Side-chain swaps in a minibinder against Cmr5

The site on Cmr5, a CRISPR type III-B/RAMP module-associated protein, asks a binder to handle two kinds of chemistry on one largely helical surface. Aromatic rings offer nonpolar faces to cover, while asparagine, serine and charged side chains nearby need polar partners if they are to give up their water. The binder here is an 87-residue miniprotein that meets this surface with two helices.

Target sequence: MKTAHEKLASGRWQKLGLCEQLGNIGSEVNRVLHWKDKNKKNFENAVVRTLELFDLTLKDKRWQGRLREVARAREVFLDAVLGDKEYKTSLKDLERYFFYFAYCARQKSSCSES

Starting binder sequence: GKTLFEYKILIFGDAFIISDALDDLADILADYFNTKGGKKSEELKEDIVLELDYITDNTKKLITFISEYFEKKGDLEMSERIKSFLN

Predicted starting complex, target first:
Amino acid sequence: MKTAHEKLASGRWQKLGLCEQLGNIGSEVNRVLHWKDKNKKNFENAVVRTLELFDLTLKDKRWQGRLREVARAREVFLDAVLGDKEYKTSLKDLERYFFYFAYCARQKSSCSES
Amino acid sequence: GKTLFEYKILIFGDAFIISDALDDLADILADYFNTKGGKKSEELKEDIVLELDYITDNTKKLITFISEYFEKKGDLEMSERIKSFLN
Repeated sequence: MKTAHEKLASGRWQKLGLCEQLGNIGSEVNRVLHWKDKNKKNFENAVVRTLELFDLTLKDKRWQGRLREVARAREVFLDAVLGDKEYKTSLKDLERYFFYFAYCARQKSSCSES
Repeated sequence: GKTLFEYKILIFGDAFIISDALDDLADILADYFNTKGGKKSEELKEDIVLELDYITDNTKKLITFISEYFEKKGDLEMSERIKSFLN
């Protein structure tokens, strides 16, 4: 599997809505968690891909005004990957954050739970 | 413990992950079928194994979360039925 340039092909990423982009970032975060203590090559590739996807979302002009939260999520991700024991809890919290958006995109605004 | 809402989030998240991983597996397999051997072919074989391991692990998590969701709802019969897929 090639890393980022196939997903970076101009036009494909920019056709995705924000929730779809965040869902894809969440999938890469899940791969980071999965491989962390199992396969160094796959772990490092997943980290690189995660960062590349963050950067694509951050430069997408459609999300102007919402990028601070995404930029903070990227900072949390880097800290968790590069930090000591506390980063793994932060990666799991971050994954849940992205899954929330994936869930909301497939449900109509979550208002059906009442 | 987890709320019913948190279980829904985890269930949809894992389902999305598995769907995405199956697409990636299809790409790996396509690349392997087009490779004539050598170092690249051996790397692709390993990628197939690792992707199946990833899919299997996430499928087990999904089944577990669905079983636990029904347990939390009080539908123990469904919970046990779903859990039996892990045997």

All structures and binding effects described here are computed, and none is measured.

In the starting model, the binder's first helix lays Phe5, Lys8, Ile9 and Phe12 against a patch formed by target Phe99, Tyr100 and Tyr103. Further along, binder Phe16 covers target Gly23, and binder Asp24 pairs with target Arg31. The second helix brings Leu50, Glu51, Asp53, Tyr54 and Asp57 to the target's Asn30, Arg31, His34 and Trp35. Each mutant is made from, and compared with, the best design so far, called the current lead.

1. Were the binder to take on E51D and Y54E, the predicted result would be a large loss of binding. In the starting design, binder Glu51 forms a salt bridge with target Arg31, while binder Tyr54 hydrogen-bonds to target Asn30 and rests against Asn30, Arg31 and His34. The mutant cannot be placed reliably on the target. Shortening one acid and replacing a ring with another acid plausibly undoes this cluster, though the two effects cannot be separated.

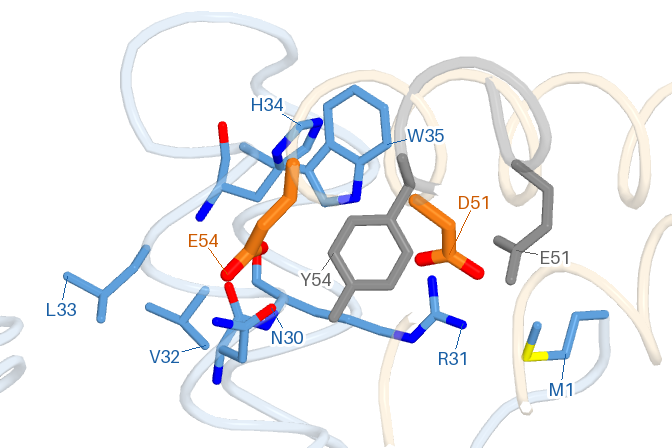
E51D and Y54E, overlaid on the earlier design's pose near target Asn30, Arg31 and His34, with old side chains gray, new ones orange and target residues blue. Each close-up shows one of several predicted models, with close polar atoms joined by dashes; the text goes by what most predictions agree on, which may be fewer bonds.

2. With the L50N mutant, the prediction is that it binds about as well as the current lead. Binder Leu50, on the second helix, lies against target Trp35, and asparagine keeps that contact, although binder Asp24 loses touch with target Met1. An amide of roughly leucine's size can apparently serve against the indole ring. The swap is not carried forward.

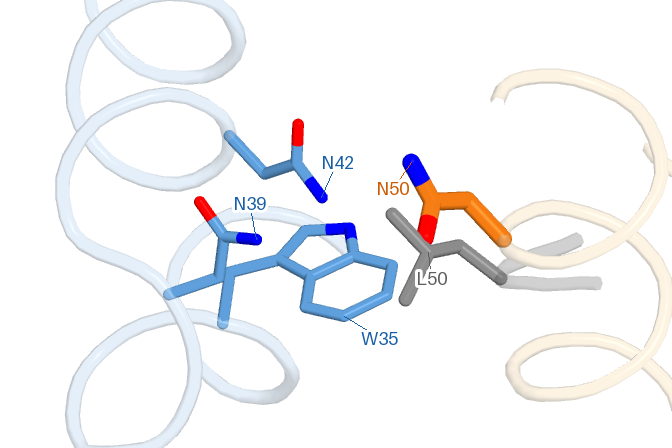
L50N beside target Trp35, Asn39 and Asn42.

3. The modelled interaction of the N58Y mutant loses a great deal of strength against the current lead. Binder Asn58, on the second helix, only grazes target Asn30, and with tyrosine there no dependable complex emerges. So slight a contact does not explain the loss, though there may simply be no room for a ring.

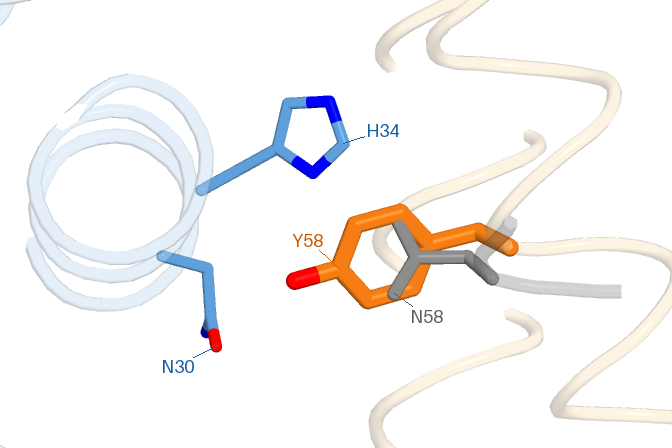
N58Y near target Asn30 and His34.

4. Binding is computed for L50S with Y54S, and the pair hurts it. Binder Leu50 covers target Trp35 and binder Tyr54 spans target Asn30, Arg31 and His34, whereas the double serine mutant has no well-defined position. Serine is probably too short to supply that packing, but neither swap is tested alone.

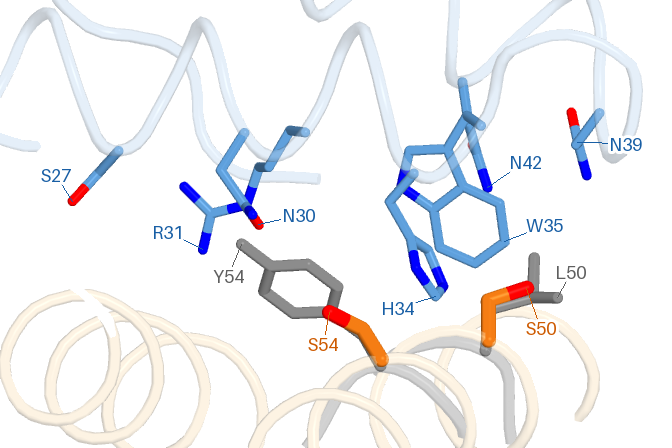
L50S and Y54S with target Asn30, Arg31, His34 and Trp35.

5. Giving the binder L50Y and D53Y would be expected to weaken binding severely. The swaps replace the leucine against target Trp35 and the aspartate that hydrogen-bonds to target His34, and the resulting complex is too uncertain to read. Two tyrosines a helical turn apart may crowd those target rings.

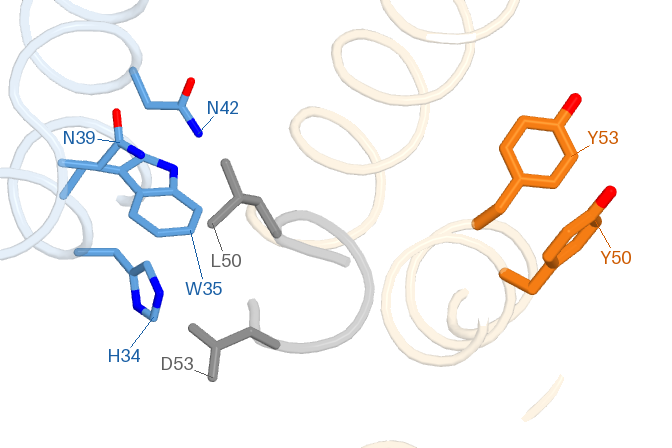
L50Y and D53Y, overlaid on the earlier design's pose beside target His34 and Trp35.

6. As for the I17V mutant, it is predicted to bind the target better. Binder Ile17, on the first helix, sits against target Asn30 and Phe99. Valine keeps both and adds target Ser27, while binder Ile28 loses its contact with target Met1. Valine is still nonpolar and beta-branched but one carbon smaller, which may let the helix settle more snugly. This mutant becomes the current lead.

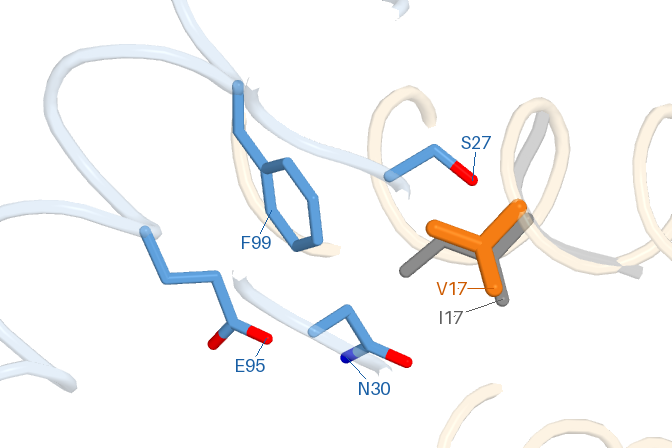
I17V among target Ser27, Asn30, Glu95 and Phe99.

7. The computed interaction of the mutant carrying D20T and D24P is far weaker than the current lead's. On the first helix, binder Asp20 hydrogen-bonds to target Ser27, close to the like charge of target Glu28, and binder Asp24 forms a salt bridge with target Arg31. The mutant finds no convincing fit. Proline cannot make that bridge and tends to disrupt helices, so it is a reasonable suspect, but the threonine may contribute.

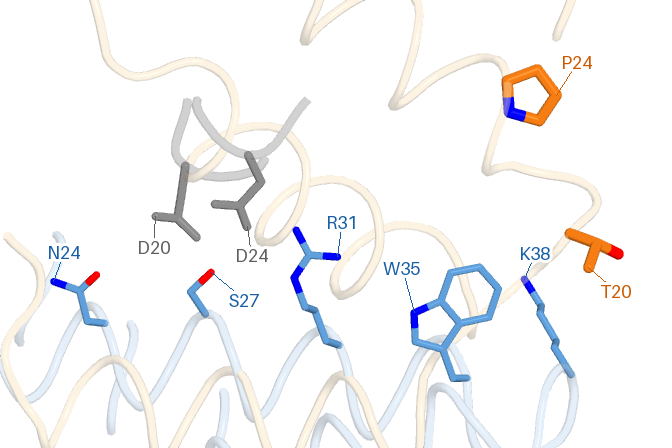
D20T and D24P, overlaid on the earlier design's pose near target Asn24, Ser27 and Arg31.

8. Evaluated on its own, L50F badly hurts predicted binding. Binder Leu50 rests on target Trp35, but with phenylalanine the binder's placement becomes unreliable. Since asparagine is tolerated here, size or shape seems to matter more than hydrophobicity, which also fits the loss in the mutant containing L50Y.

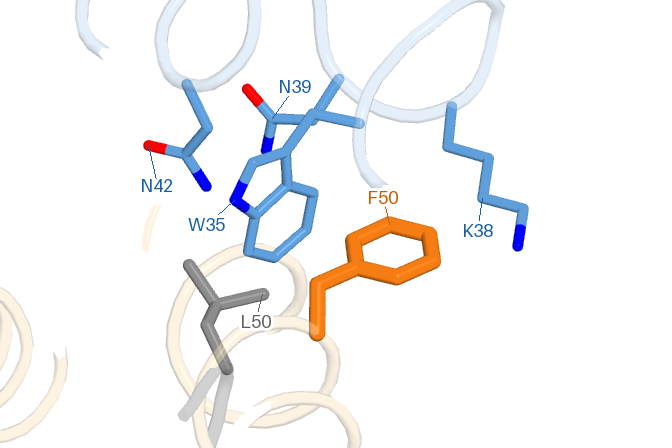
L50F with target Trp35, Lys38, Asn39 and Asn42.

9. Were the binder to take on D31N, the expected result would be essentially no change in binding. Neither aspartate nor asparagine at this first-helix position holds a lasting contact with the target, so the charge seems to matter little. The current lead keeps Asp31.

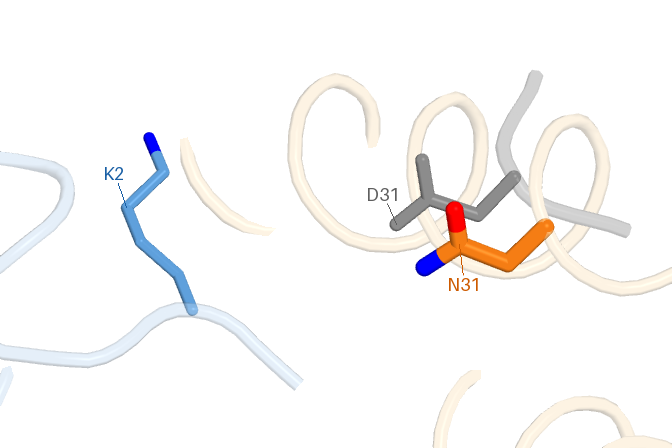
D31N shown with target Lys2.

10. For the mutant with E51H and Y54F, the prediction is much poorer binding. Histidine lacks the negative charge with which binder Glu51 engages target Arg31, and phenylalanine lacks the hydroxyl that binder Tyr54 can offer target Asn30. No trustworthy arrangement is found for the mutant. Keeping a ring at position 54 is evidently not enough in this pairing, although either swap could be responsible.

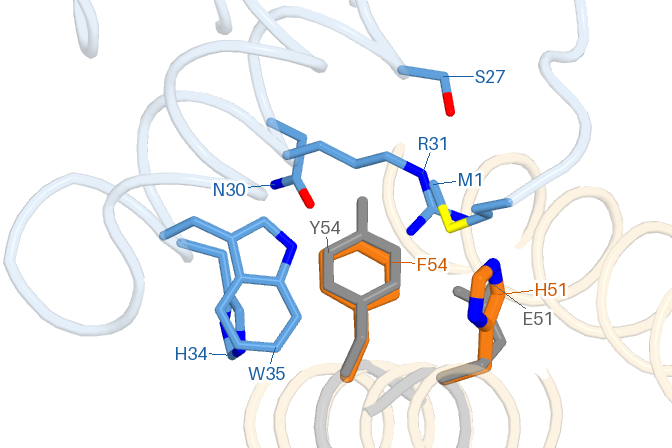
E51H and Y54F, overlaid on the earlier design's pose by target Asn30, Arg31 and His34.

11. The interaction modelled for the D47W mutant falls far short of the current lead's in strength. Binder Asp47, on the second helix, just brushes target Met1, and the tryptophan version has no settled binding mode. The contacts leave the cause open, with added bulk and lost charge both possible.

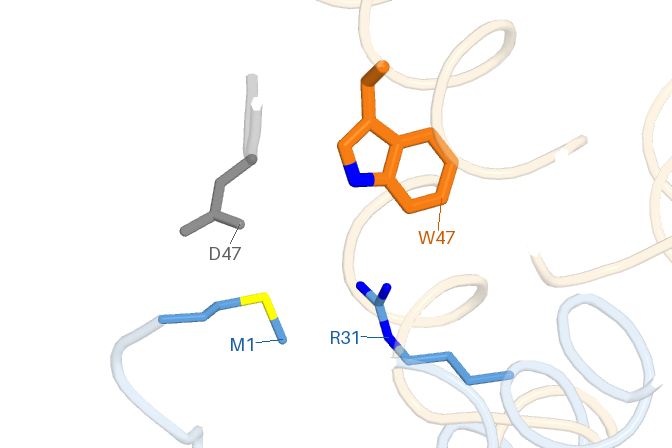
D47W, overlaid on the earlier design's pose near target Met1 and Arg31.

12. Binding is computed for K2R with Y54E, and it suffers greatly. Binder Lys2 lies in a loop with no persistent target contact, whereas binder Tyr54 engages target Asn30, Arg31 and His34. The mutant cannot be positioned with confidence. Loss of the tyrosine is the likelier cause, and the first mutant shares that swap, but neither isolates it.

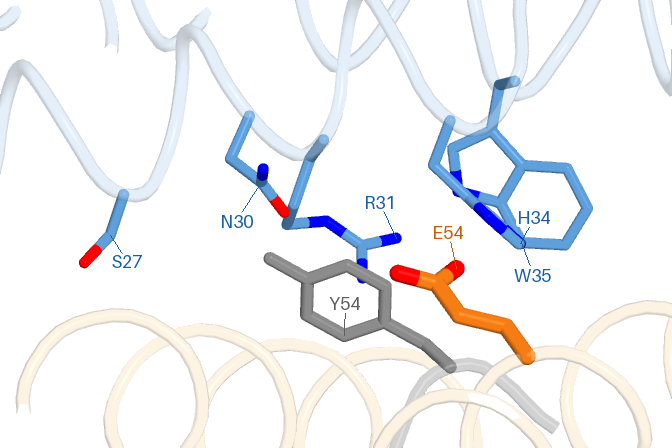
Y54E with target Ser27, Asn30, Arg31, His34 and Trp35.

13. Putting L50N and D53E into the binder would leave predicted binding about where it is. Binder Asn50 again lies against target Trp35. Binder Glu53 gives up the aspartate's hydrogen bond to target His34 and only skims His34, Trp35 and Lys38, which suggests that this bond is dispensable. Neither swap is kept.

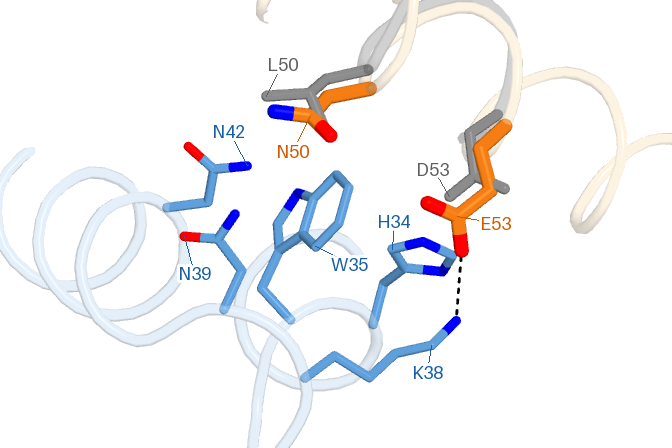
L50N and D53E beside target His34, Trp35 and Lys38.

14. The mutant pairing L50N with Y54G is predicted to bind far worse. The current lead's contacts with target Trp35 and with Asn30, Arg31 and His34 give way to an ill-defined complex. Because L50N is tolerated in two other mutants, suspicion falls on the glycine, which removes the whole tyrosine side chain and can also loosen a helix.

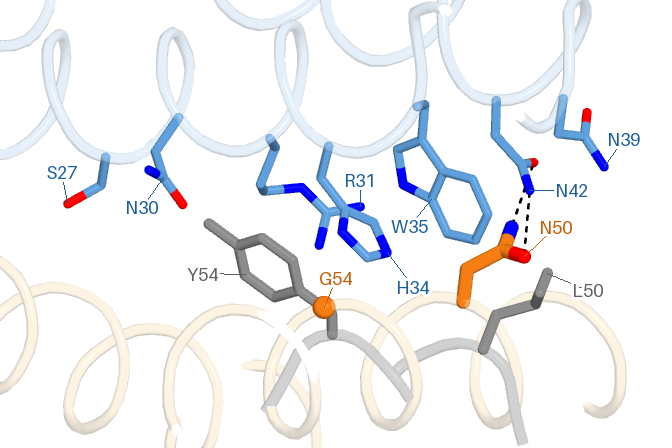
L50N and Y54G with target Asn30, Arg31, His34 and Trp35.

15. The modelled interaction of the mutant with K2T and E6L keeps roughly the strength of the current lead. Threonine in the binder's loop, like the lysine before it, has no stable target partner. On the first helix, binder Leu6 packs against target Arg96, which Glu6 only grazed. The added packing may merely offset a lost charge attraction, and neither swap goes forward.

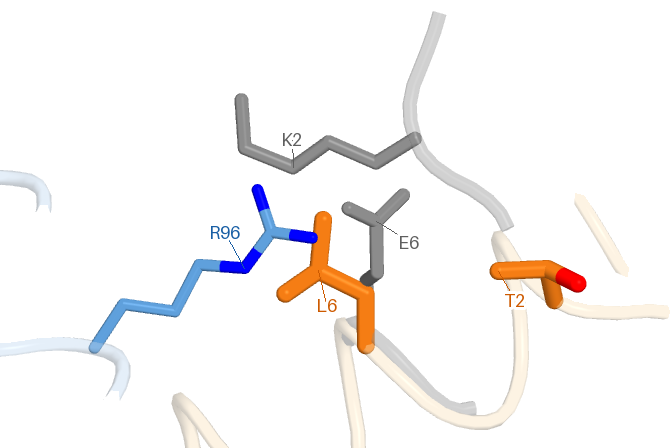
K2T and E6L shown with target Arg96.

16. Binding is computed for D31L, which neither helps nor hurts appreciably. Leucine at binder position 31 makes no more of a lasting contact than aspartate does. With acid, amide and hydrocarbon all faring alike, this position appears to lie outside the working interface. The current lead is unchanged.

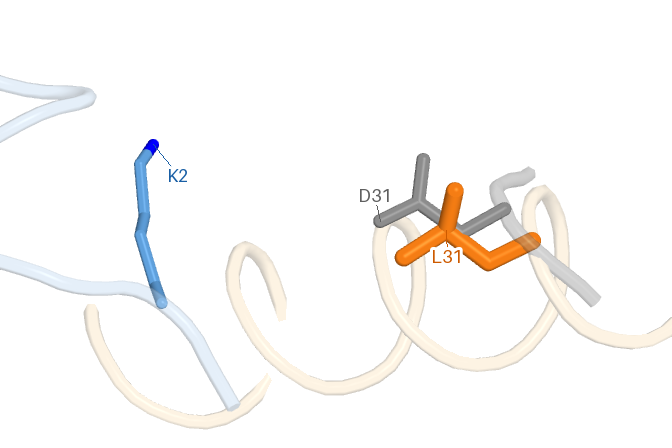
D31L shown with target Lys2.

17. Were the binder to take on F16L, the predicted result would be a large improvement in binding. In the current lead, Phe16 on the first helix touches target Gly23, Asn24, Ser27 and Ala102, and leucine keeps only Gly23 and Asn24. Elsewhere, binder Lys8 picks up packing with target Tyr103, and binder Asp24 gains a salt bridge to target Arg49 while nearing the like charge of Glu28. Binder Asp53 and Asp57 lose their hydrogen bonds to target His34, and binder Tyr54 no longer packs against target Asn30. These scattered changes suggest that the smaller side chain lets the binder reseat in a way that outweighs the lost contacts. F16L joins I17V in the current lead.

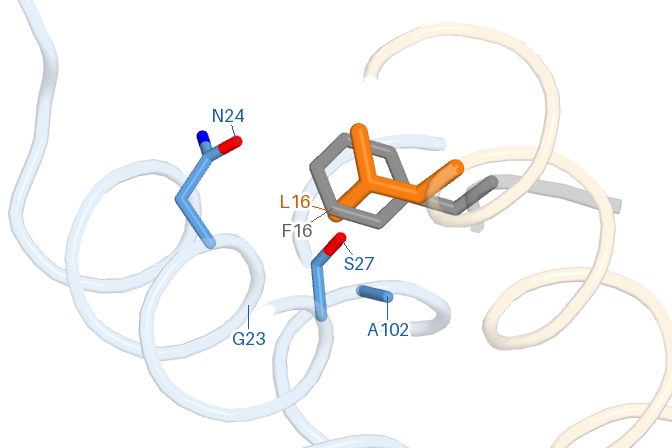
F16L against target Gly23, Asn24, Ser27 and Ala102.

18. With D14E and D20N together, the mutant is expected to bind better than the current lead. On the first helix, binder Asp14 only brushes target Asn30 and Phe99, while the longer glutamate hydrogen-bonds to Asn30, though close to the like charge of target Glu95. Binder Asn20 keeps the aspartate's hydrogen bond to target Ser27 and adds one to Asn24. A neutral amide can both donate and accept, and may sit more easily near target Glu28. Either swap could account for the gain, and both are kept.

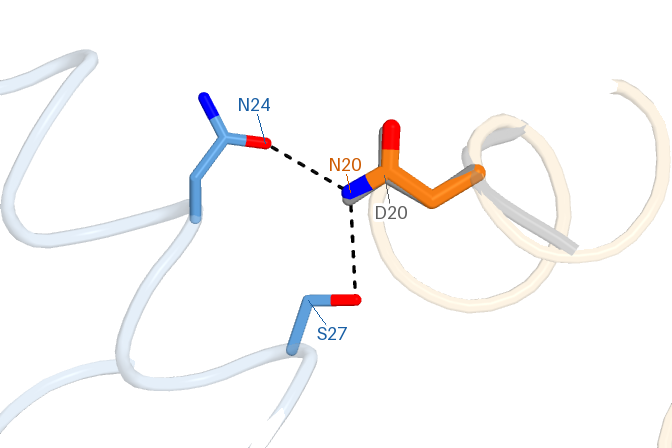
D20N with target Asn24 and Ser27.

The best design of the series carries D14E, F16L, I17V and D20N. Its interface is confidently modelled, and it is predicted to bind far better than the starting design.

Final binder sequence: GKTLFEYKILIFGEALVISNALDDLADILADYFNTKGGKKSEELKEDIVLELDYITDNTKKLITFISEYFEKKGDLEMSERIKSFLN

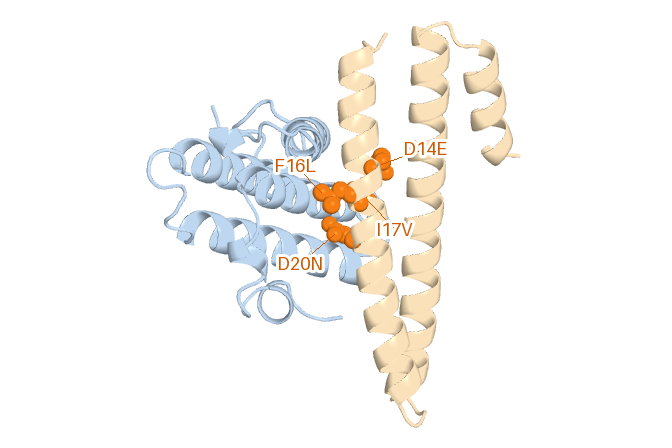
The whole final complex, with the target pale blue, the binder pale orange and the side chains that differ from the start as orange spheres.

On the binder's first helix, the predictions favor modest nonpolar side chains: leucine at 16 over target Gly23 and Asn24, and valine at 17 against target Ser27, Asn30 and Phe99. Each improves predicted binding as a single swap for something larger. Around them, the favored pair is glutamate at 14 and asparagine at 20, which hydrogen-bond to the target's Asn30, Asn24 and Ser27. In the final model, binder Phe5, Ile9 and Phe12 cover the target's aromatic patch, though they are never varied. At the other end, binder Asp23, Asp24 and Asp27 pair with target Lys7, and Asp24 also reaches target Arg31 and Arg49.

On the second helix, the predictions favor keeping binder Glu51 opposite target Arg31, and binder Tyr54 across target Asn30, Arg31 and His34. Every mutant that alters either fares worse, although each carries two swaps. Binder position 50 suits a medium-sized side chain, leucine or asparagine, against target Trp35, while position 31 seems indifferent. The things to avoid, on these predictions, are new aromatic rings at binder positions 47, 50 and 58 and, with less certainty, proline or glycine in place of helical residues that contact the target.